# Mutating a minibinder against a GCN5-related N-acetyltransferase

The target is a GCN5-related N-acetyltransferase from Pseudopedobacter.

Target sequence: MSAAIYLRELSIEDAEILYKWRNEPEIWVFTKFRPLTEVTLETETKWLKKVLNNKNEYRFAICLSQDDKYVGNVQLLNVENGNAELHIFVGVRTLWGKGIGKAATINILDFAFYELKLESIFLEVHKENKKAKGIYNSLGFRELNRKGQEGNTFAYMELRSKSYRMNCEKLKLKKVS

Starting binder: MDDDSKELLKLLKKIAKILKKKADKKGYIIEVFLLLYKGKWYVYITLYDKNDPSNRKRIVIKVN

Predicted complex (target, then binder):
């Protein structure tokens, strides 16, 4: 498949898979997510109903093009004043290391900069998550030097619209050999 | 996802496959990114020169 994944809006029905991921601690090892009790389908459904009404957020399901399997989330949060925060995870651990996270990140960055016309995208990445940091560096994210960061387990990174260089011509492919 | 969006997705997947084959023949790698938002598909295309991957172009197409 030339398009390995696609993004679609996250839906309330996705709770049926998402709550199971919430209860798999290996997925969240490089995150701040530490639930005190098991997450239920009811709890996740209520949470989705709440957050999907937020106007300052764009939340997408990552789906495999081959079989439409829902495999993760990517979203822009706190969208205001030309800025947003990027959050992403791949919930299917056997699909880690296959470029899905990078592809989903590129897809939402294109949406953020070309459709939403944002000026900057920010993210936090665990300092020990070398693979994710490498991906973000390769996309042009730059680590910010913030006061009091020396004991912090998370790095804060920024990608500016100007650095996300694109030829903004809409390509109308000529049907010529 | 509604039925119209599902049908268009099937078409976009076929088009992406064709574009990949044609780009490959001309010495390019093509990546096609598909995003559905509010019933509309956004198609983001990146072309890389196989001989110079830093020489790349990005194209945005909105499909209504």
């Amino acid at each position: 498949m030339s398009a390995a994944i696609y993004l679609r809006e996250l839906s309330i029905e996705d709770a049926e898979i998402l709550y199971k991921w919430r209860n798999e601690p290996e997925i969240w090892v490089f995150t701040k997510f530490r639930p005190l009790t098991e997450v239920t389908l009811e709890t996740e459904t209520k949470w989705l109903k709440k957050v999907l009404n937020n106007k300052n957020e764009y939340r997408f399901a990552i789906c495999l093009s081959q079989d439409d399997k829902y495999v993760g989330n990517v979203q822009l949060l706190n969208v205001e004043n030309g800025n947003a925060e990027l959050h992403i995870f791949v919930g299917v651990r056997t699909l880690w290391g296959k470029g899905i996270g990078k592809a989903a990140t590129i897809n939402i960055l294109d949406f953020a900069f070309y459709e939403l016309k944002l000026e900057s995208i920010f993210l936090e990445v665990h300092k020990e998550n070398k693979k994710a940091k490498g991906i973000y560096n390769s996309l042009g994210f730059r680590e910010l030097n913030r006061k009091g960061q020396e004991g912090n387990t998370f790095a804060y990174m920024e990608l500016r619209s100007k650095s996300y260089r694109m030829n903004c011509e809409k390509l109308k492919l000529k049907k010529v050999s | 996802m509604d039925d119209d969006s599902k049908e268009l997705l099937k078409l976009l997947k076929k088009i992406a496959k064709i574009l990949k084959k044609k780009a490959d023949k001309k010495g390019y790698i093509i990546e096609v990114f598909l995003l559905l938002y509010k019933g509309k598909w956004y198609v983001y295309i990146t072309l890389y020169d196989k001989n110079d991957p830093s020489n790349r172009k990005r194209i945005v197409i909105k499909v209504n």

All structures and outcomes here are computed by a predictive model, not measured, and real binding may differ.

## R58K and V60H

On the binder's third strand, Arg58 forms a salt bridge with target Asp110, and Val60 rests against target Tyr114. With both mutated, the model finds binding more likely, and this candidate becomes the working design. Lys58 keeps the bridge and also lies against target Tyr114 and Cys168, while His60 only grazes Tyr114. The lysine's added packing may help, though neither mutation is tested alone.

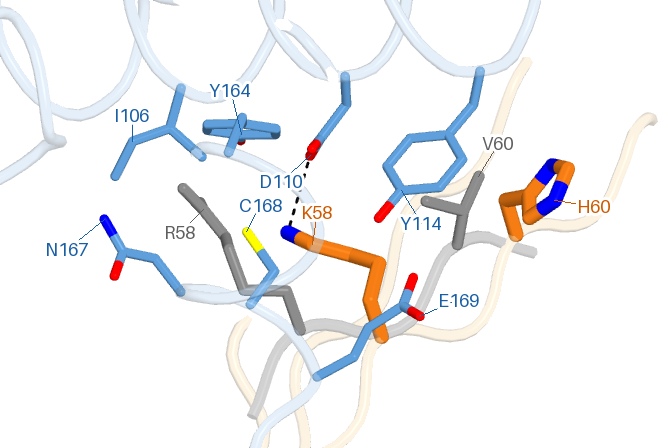
R58K and V60H near target Asp110, Tyr114 and Cys168, with old side chains gray, new ones orange and target residues blue. These views use one predicted model apiece and draw its polar contacts as dashes; the text goes by what most predictions agree on, which may be fewer bonds.

## F33V and R56L

Binder Phe33, on the first strand, covers the target's helical residues Ala103, Ile106 and Asn107; binder Arg56, in a loop, contacts target Cys168 and Lys170. The candidate is predicted to be far less likely to bind. Val33 reaches only Asn107, and Leu56 loses Cys168 and a backbone hydrogen bond to Lys170. Valine is probably too small to replace the ring.

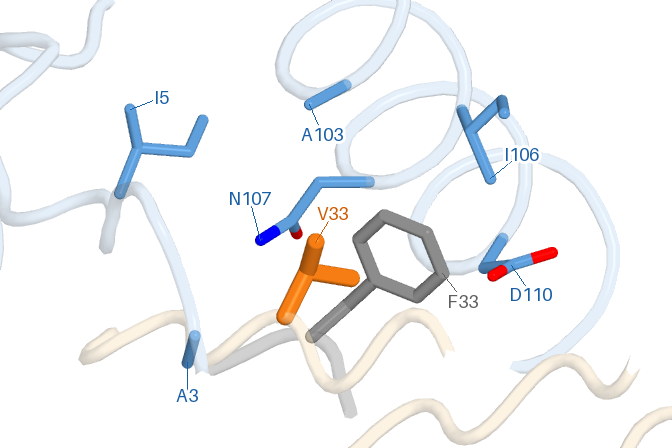
F33V beside target Ala103, Ile106 and Asn107.

## L34N, W41R and N55M

Binder Leu34 hydrogen-bonds through its backbone to target Leu7 and Asn107, Trp41 meets target Tyr6, and Asn55 skims target Lys170 and Leu171. Binding becomes much less likely, by the model. Asn34 keeps the backbone bonds and Met55 packs more closely, but binder Arg41 and Leu9 both lose Tyr6. Uncovering that ring plausibly outweighs the gains.

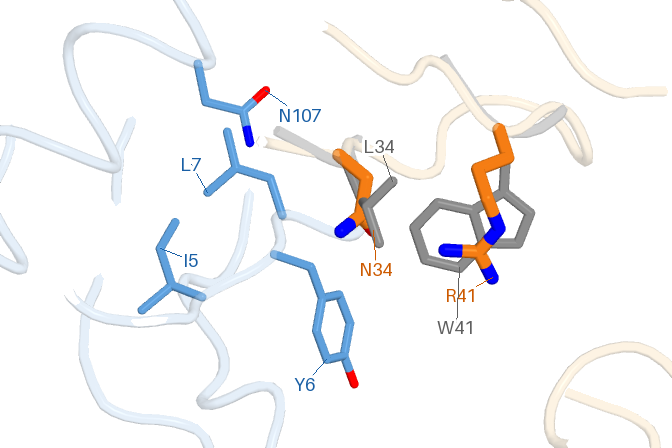
L34N and W41R with target Tyr6, Leu7 and Asn107.

## F33M, L35I and K58T

Binder Phe33 covers the target helix, Leu35 sits among target Leu7, Phe60 and Phe111, and Lys58 pairs with target Asp110. The model rates this candidate less likely to bind. Ile35 retains its hydrophobic neighbors, but Met33 loses target Ala103 and uncharged Thr58 gives up the salt bridge. Either loss could matter.

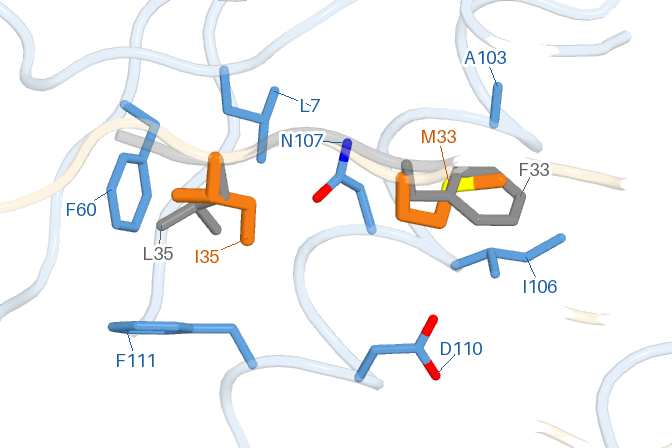
L35I and F33M among target Leu7, Phe60, Ile106 and Phe111.

## F33Y, Y42H and Y44F

Binder Phe33 lies against the target helix, as do second-strand Tyr42, at target Phe111 and Glu115, and Tyr44, at target Asp110 and Phe111. Predicted binding becomes more likely, and all three mutations are carried forward. Tyr33 and Phe44 keep their partners, His42 retains Glu115, and binder His60 now meets that glutamate too. The contacts do not clearly explain the gain, although removing the hydroxyl at 44 may spare the cost of burying a polar group.

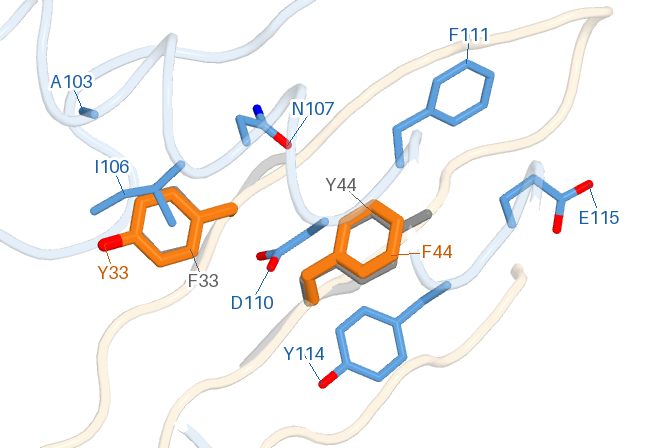
F33Y and Y44F along target Ile106, Asn107, Asp110 and Phe111.

## Y37H, K40I and K57I

Binder Tyr37, on the first strand, touches target Glu9, Tyr58, Phe60 and Phe111. Binder Lys40 has no lasting contact, and Lys57 brushes target Glu169 and Leu171. By the model, the candidate is more likely to bind, and it becomes the working design.

His37 gives up Phe60 but hydrogen-bonds to Glu9, while neither isoleucine makes much contact. The binder also shifts, and in the resulting pose its third strand pairs with the target's C-terminal segment. Both the new polar bond and the repositioning may contribute.

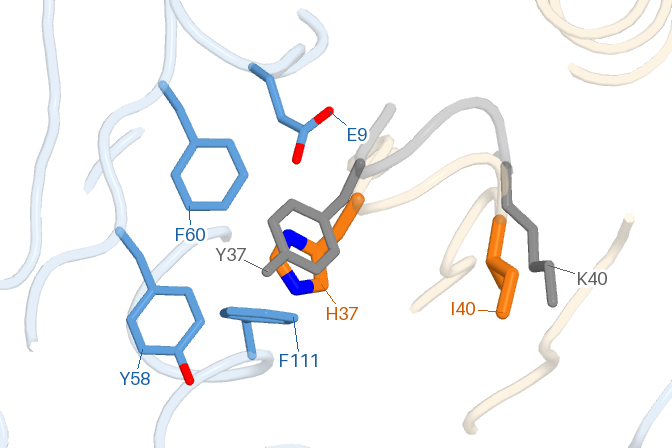
Y37H and K40I, shown with target Glu9, Tyr58, Phe60 and Phe111.

## K13H, L35W and H60V

Lys13, on the binder's helix, contacts target Tyr6, Ser65 and Asp68. Binder Leu35 occupies the hydrophobic pocket at target Leu7, Phe60 and Phe111, and His60 meets target Glu115, Glu169 and Leu171. The modelled likelihood of binding falls sharply. The binder cannot be placed reliably, so its new contacts are unknown; tryptophan may overfill the pocket.

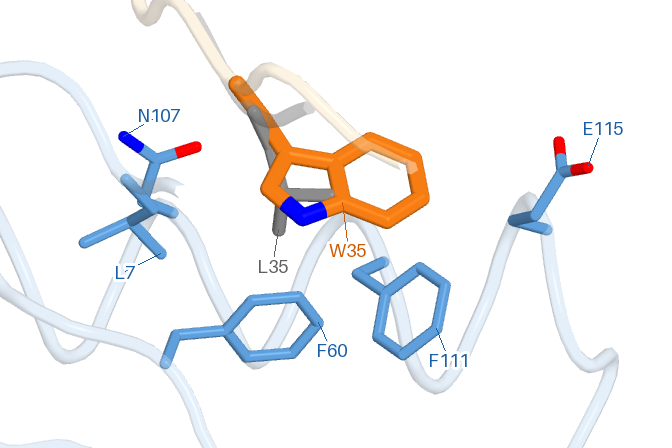
L35W with target Leu7, Phe60 and Phe111.

## K13Y, L34Y and L35E

Binder Lys13 makes a salt bridge to target Asp68, Leu34 pairs its backbone with target Leu7, and Leu35 fills the pocket. This candidate is far less likely to bind, according to the model. No dependable arrangement emerges. Burying glutamate among hydrophobic groups would be costly, but the other mutations may share responsibility.

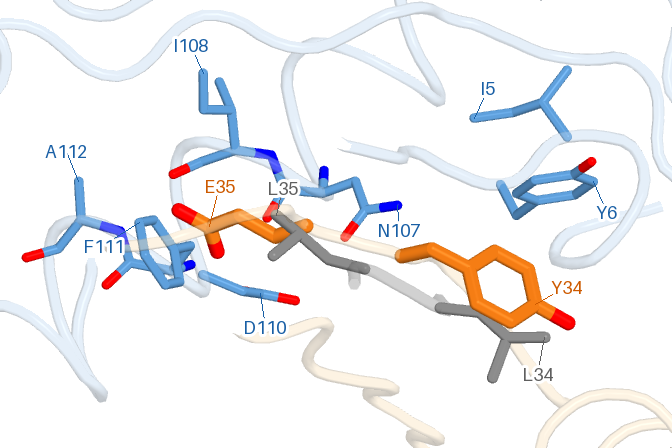
L34Y and L35E laid onto the earlier design's pose, near target Tyr6, Asn107 and Phe111.

## A16N, V32I and L35R

Binder Ala16 grazes target Ala3, binder Val32 bonds to that residue's backbone, and Leu35 sits in the pocket. The model makes binding much less likely. Arg35 keeps the pocket contacts and forms a salt bridge with target Glu115, but Ile32 loses its backbone bond and binder Lys13 loses target Tyr6 and Asp68. The new bridge may not repay those losses and the cost of a charge in nonpolar surroundings.

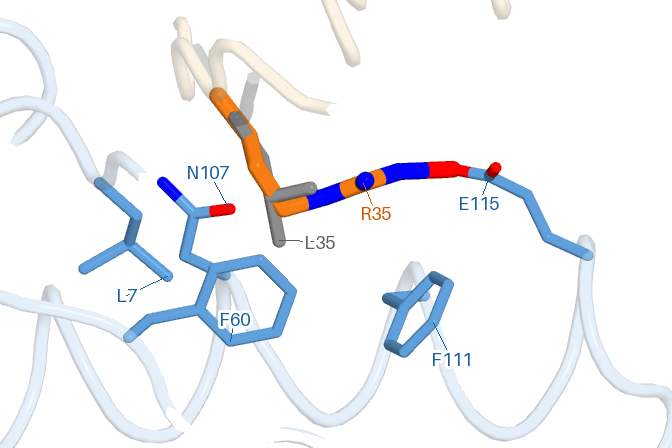
L35R near target Leu7, Phe60, Phe111 and Glu115.

## E31K and L35M

Binder Glu31 lightly touches target Ser2, and Leu35 contacts target Leu7, Phe60 and Phe111. The predicted chance of binding is about the same, so the working design stands. Lys31 remains peripheral, while Met35 adds target Asn107 and Ile108. A flexible hydrophobic chain seems acceptable here, without evident benefit from its reach.

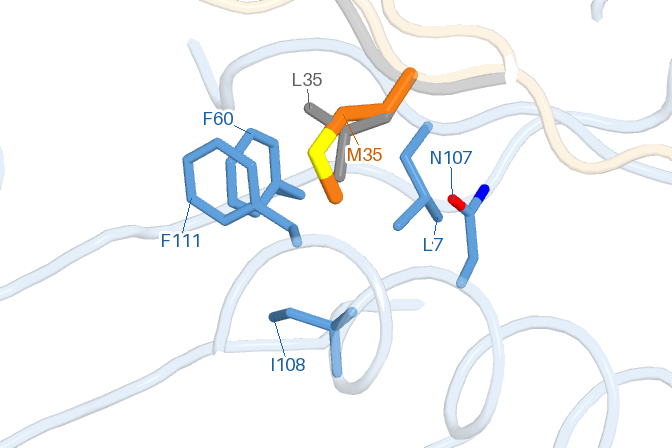
L35M among target Leu7, Phe60, Ile108 and Phe111.

## K20L, K38H and K58V

Binder Lys20 touches target Ser2, Lys38 bonds through its backbone to target Glu9, and Lys58 links target Asp110 with the C-terminal segment. In the model, this candidate is less likely to bind. His38 keeps its bond and Leu20 makes only faint contact. Val58 loses the salt bridge, and backbone pairing disappears at binder positions 58 and 60, suggesting a loosened third strand.

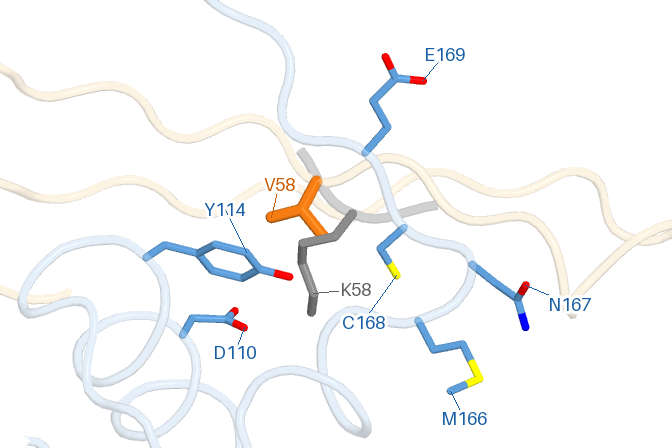
K58V beside target Asp110, Tyr114 and Cys168.

## L8S, K20Y and N64V

Binder Leu8 meets target Lys175, Lys20 meets target Ser2, and Asn64 pairs with the backbone of target Leu173 and Lys175. The model sees essentially no change, and the mutations are not kept. Val64 preserves the pairing and adds target Lys174, Tyr20 adds target Met1, and Ser8 scarcely reaches Lys175. Gains and losses at these edges may cancel.

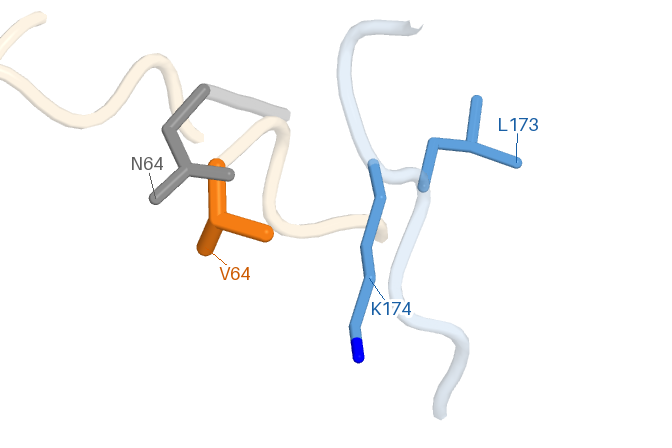
N64V next to target Leu173 and Lys174.

## L35M, L36R and H60F

Binder Leu35 occupies the pocket, Leu36 runs along target Leu7 and Arg8, and His60 leans on target Glu115. Binding is predicted to be less likely. Yet Arg36 gains a salt bridge to target Glu9, Phe60 adds target Tyr114 and Lys170, and Met35 packs as it did earlier. The contacts offer little explanation, apart from binder Met1 and Val63 losing target Arg8 and Leu173, respectively.

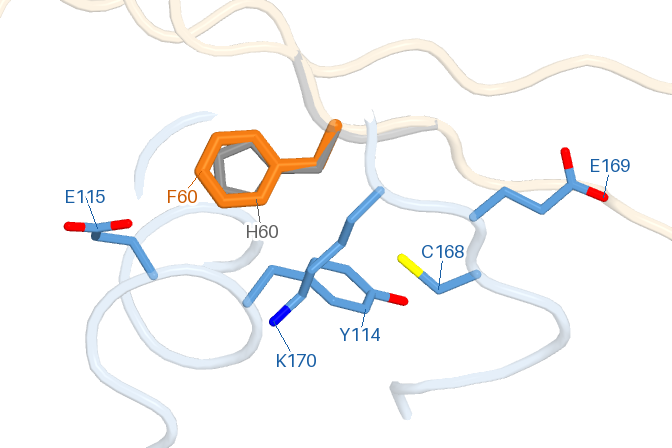
H60F near target Tyr114, Glu115 and Lys170.

## D4P, F44M and N64Q

Binder Asp4 skims target Lys175, Phe44 lies against target Asp110 and Phe111, and Asn64 pairs with target Leu173 and Lys175. The candidate comes out less likely to bind in the model. Met44 trades Phe111 for target Tyr114, Gln64 loses the bond to Leu173, and Pro4 has no stable contact. Losing the contact between aromatic rings is one plausible cause.

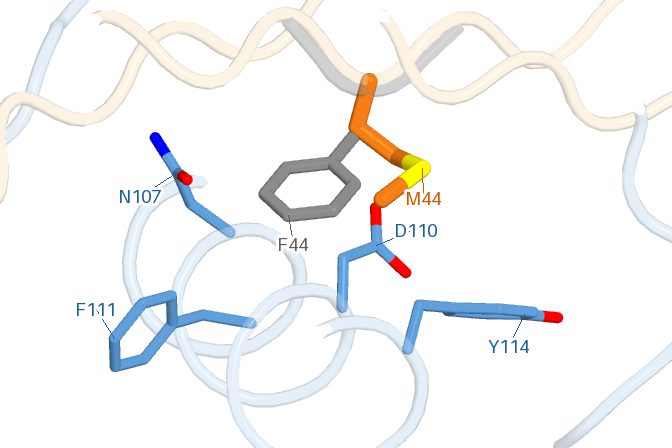
F44M with target Asp110, Phe111 and Tyr114.

## L8V, L34Q and K58R

Binder Leu8 touches target Lys175, Leu34 bonds to target Leu7 and Asn107, and Lys58 engages target Asp110 and the C-terminal segment. By the model, binding is far less likely. The binder shifts, and Val8 loses contact. Arg58 keeps the salt bridge but leaves the segment. Gln34 retains its backbone bonds, yet binder Leu9 and Lys13 leave target Tyr6, so a polar residue at 34 may unsettle the binder's helix.

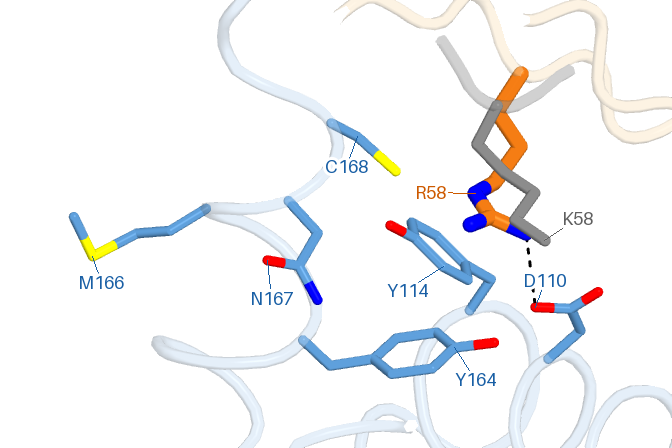
K58R near target Asp110, Tyr114, Met166 and Cys168.

## K20H, I57K and H60R

Binder Lys20 contacts target Ser2, Ile57 brushes target Met166 and Asn167, and His60 meets target Glu115, Glu169 and Leu171. Modelled binding is about as likely as before, leaving the working design unchanged. His20 bonds to target Met1, and Lys57 has no regular partner. Arg60 exchanges backbone pairing for a salt bridge to Glu115 and contact with target Tyr114, perhaps an even trade.

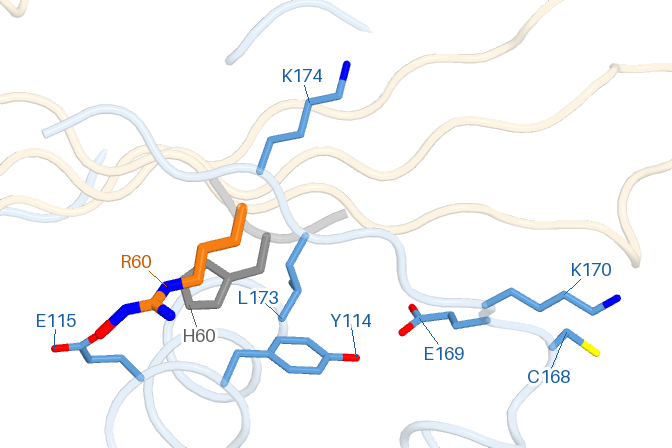
H60R beside target Tyr114, Glu115 and Glu169.

## L9I and F44Y

Leu9, in the binder's helix, touches target Tyr6, while Phe44 meets target Asp110 and Phe111. The model judges the candidate less likely to bind. Both new residues keep those partners, though binder His42 loses Phe111. The restored hydroxyl may fit poorly, in line with the earlier gain that included Y44F, but isoleucine also suits helices less well than leucine.

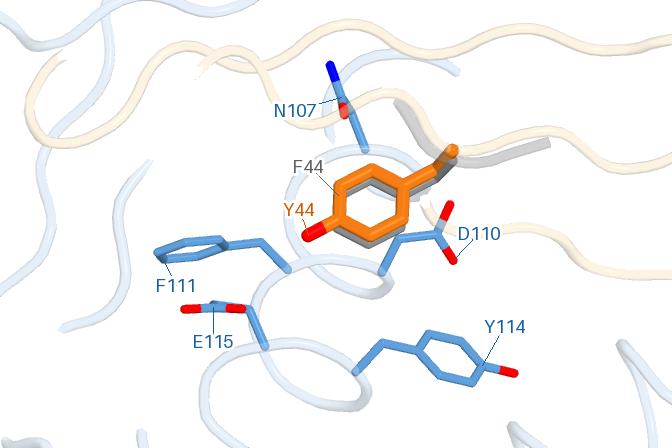
F44Y near target Asp110, Phe111 and Tyr114.

## E31A, L35F and K38R

Binder Glu31 grazes target Ser2, Leu35 fills the pocket, and the Lys38 backbone bonds to target Glu9. The prediction is that binding is much less likely. Ala31 loses contact and Arg38 loses its bond. Phe35 keeps the pocket contacts, but binder His42 and His60 leave target Phe111 and Glu115, respectively. The larger ring may wedge the surfaces apart.

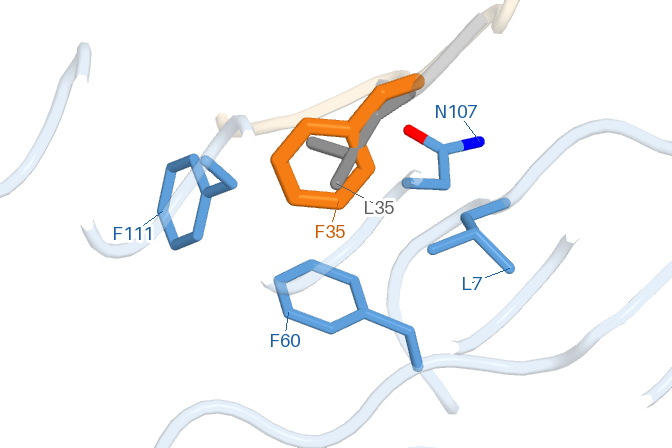
L35F among target Leu7, Phe60, Asn107 and Phe111.

## The final design and what the target wants

The best design carries F33Y, Y37H, K40I, Y42H, Y44F, K57I, R58K and V60H. By the model, it is far more likely to bind than the starting binder, and its interface is predicted with confidence.

Final binder: MDDDSKELLKLLKKIAKILKKKADKKGYIIEVYLLLHKGIWHVFITLYDKNDPSNRIKIHIKVN

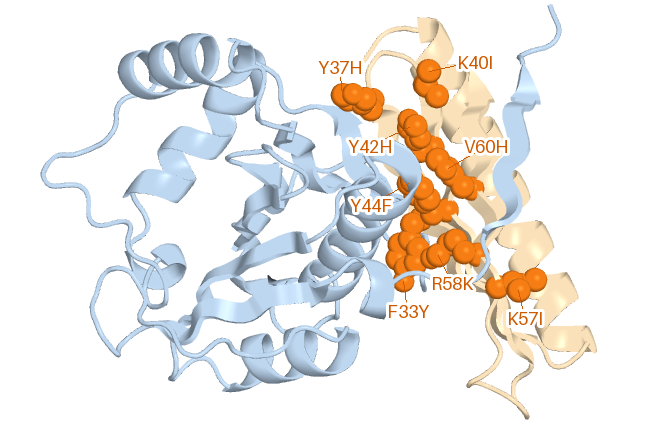
The final complex, with the target pale blue, the binder pale orange and side chains that differ from the start as orange spheres.

The predictions favor a binder that pairs backbones with both ends of the target: its first strand with target Ala3 and Leu7, and its third with the stretch from target Asn167 to Lys175. Because mutations come in groups, the preferences at single positions are inferences.

On the binder's first strand, the model favors an aromatic ring at 33, leucine at 34, leucine or methionine in the pocket at 35, and histidine at 37 to hydrogen-bond with target Glu9. On the second, it favors Trp41 against target Tyr6, with His42 and Phe44 around target Phe111. On the third, Lys58 combines a salt bridge to target Asp110 with packing along its chain, while position 60 appears to accept histidine or arginine near target Glu115. Binder position 20, at the edge, seems tolerant.

The predictions disfavor candidates with a charge or bulky ring at 35, a small side chain at 33, a polar replacement at 34, or a short, uncharged residue at 58. Added contacts alone do not make predicted binding more likely, particularly when strand pairing or the packing around target Tyr6 is lost in exchange.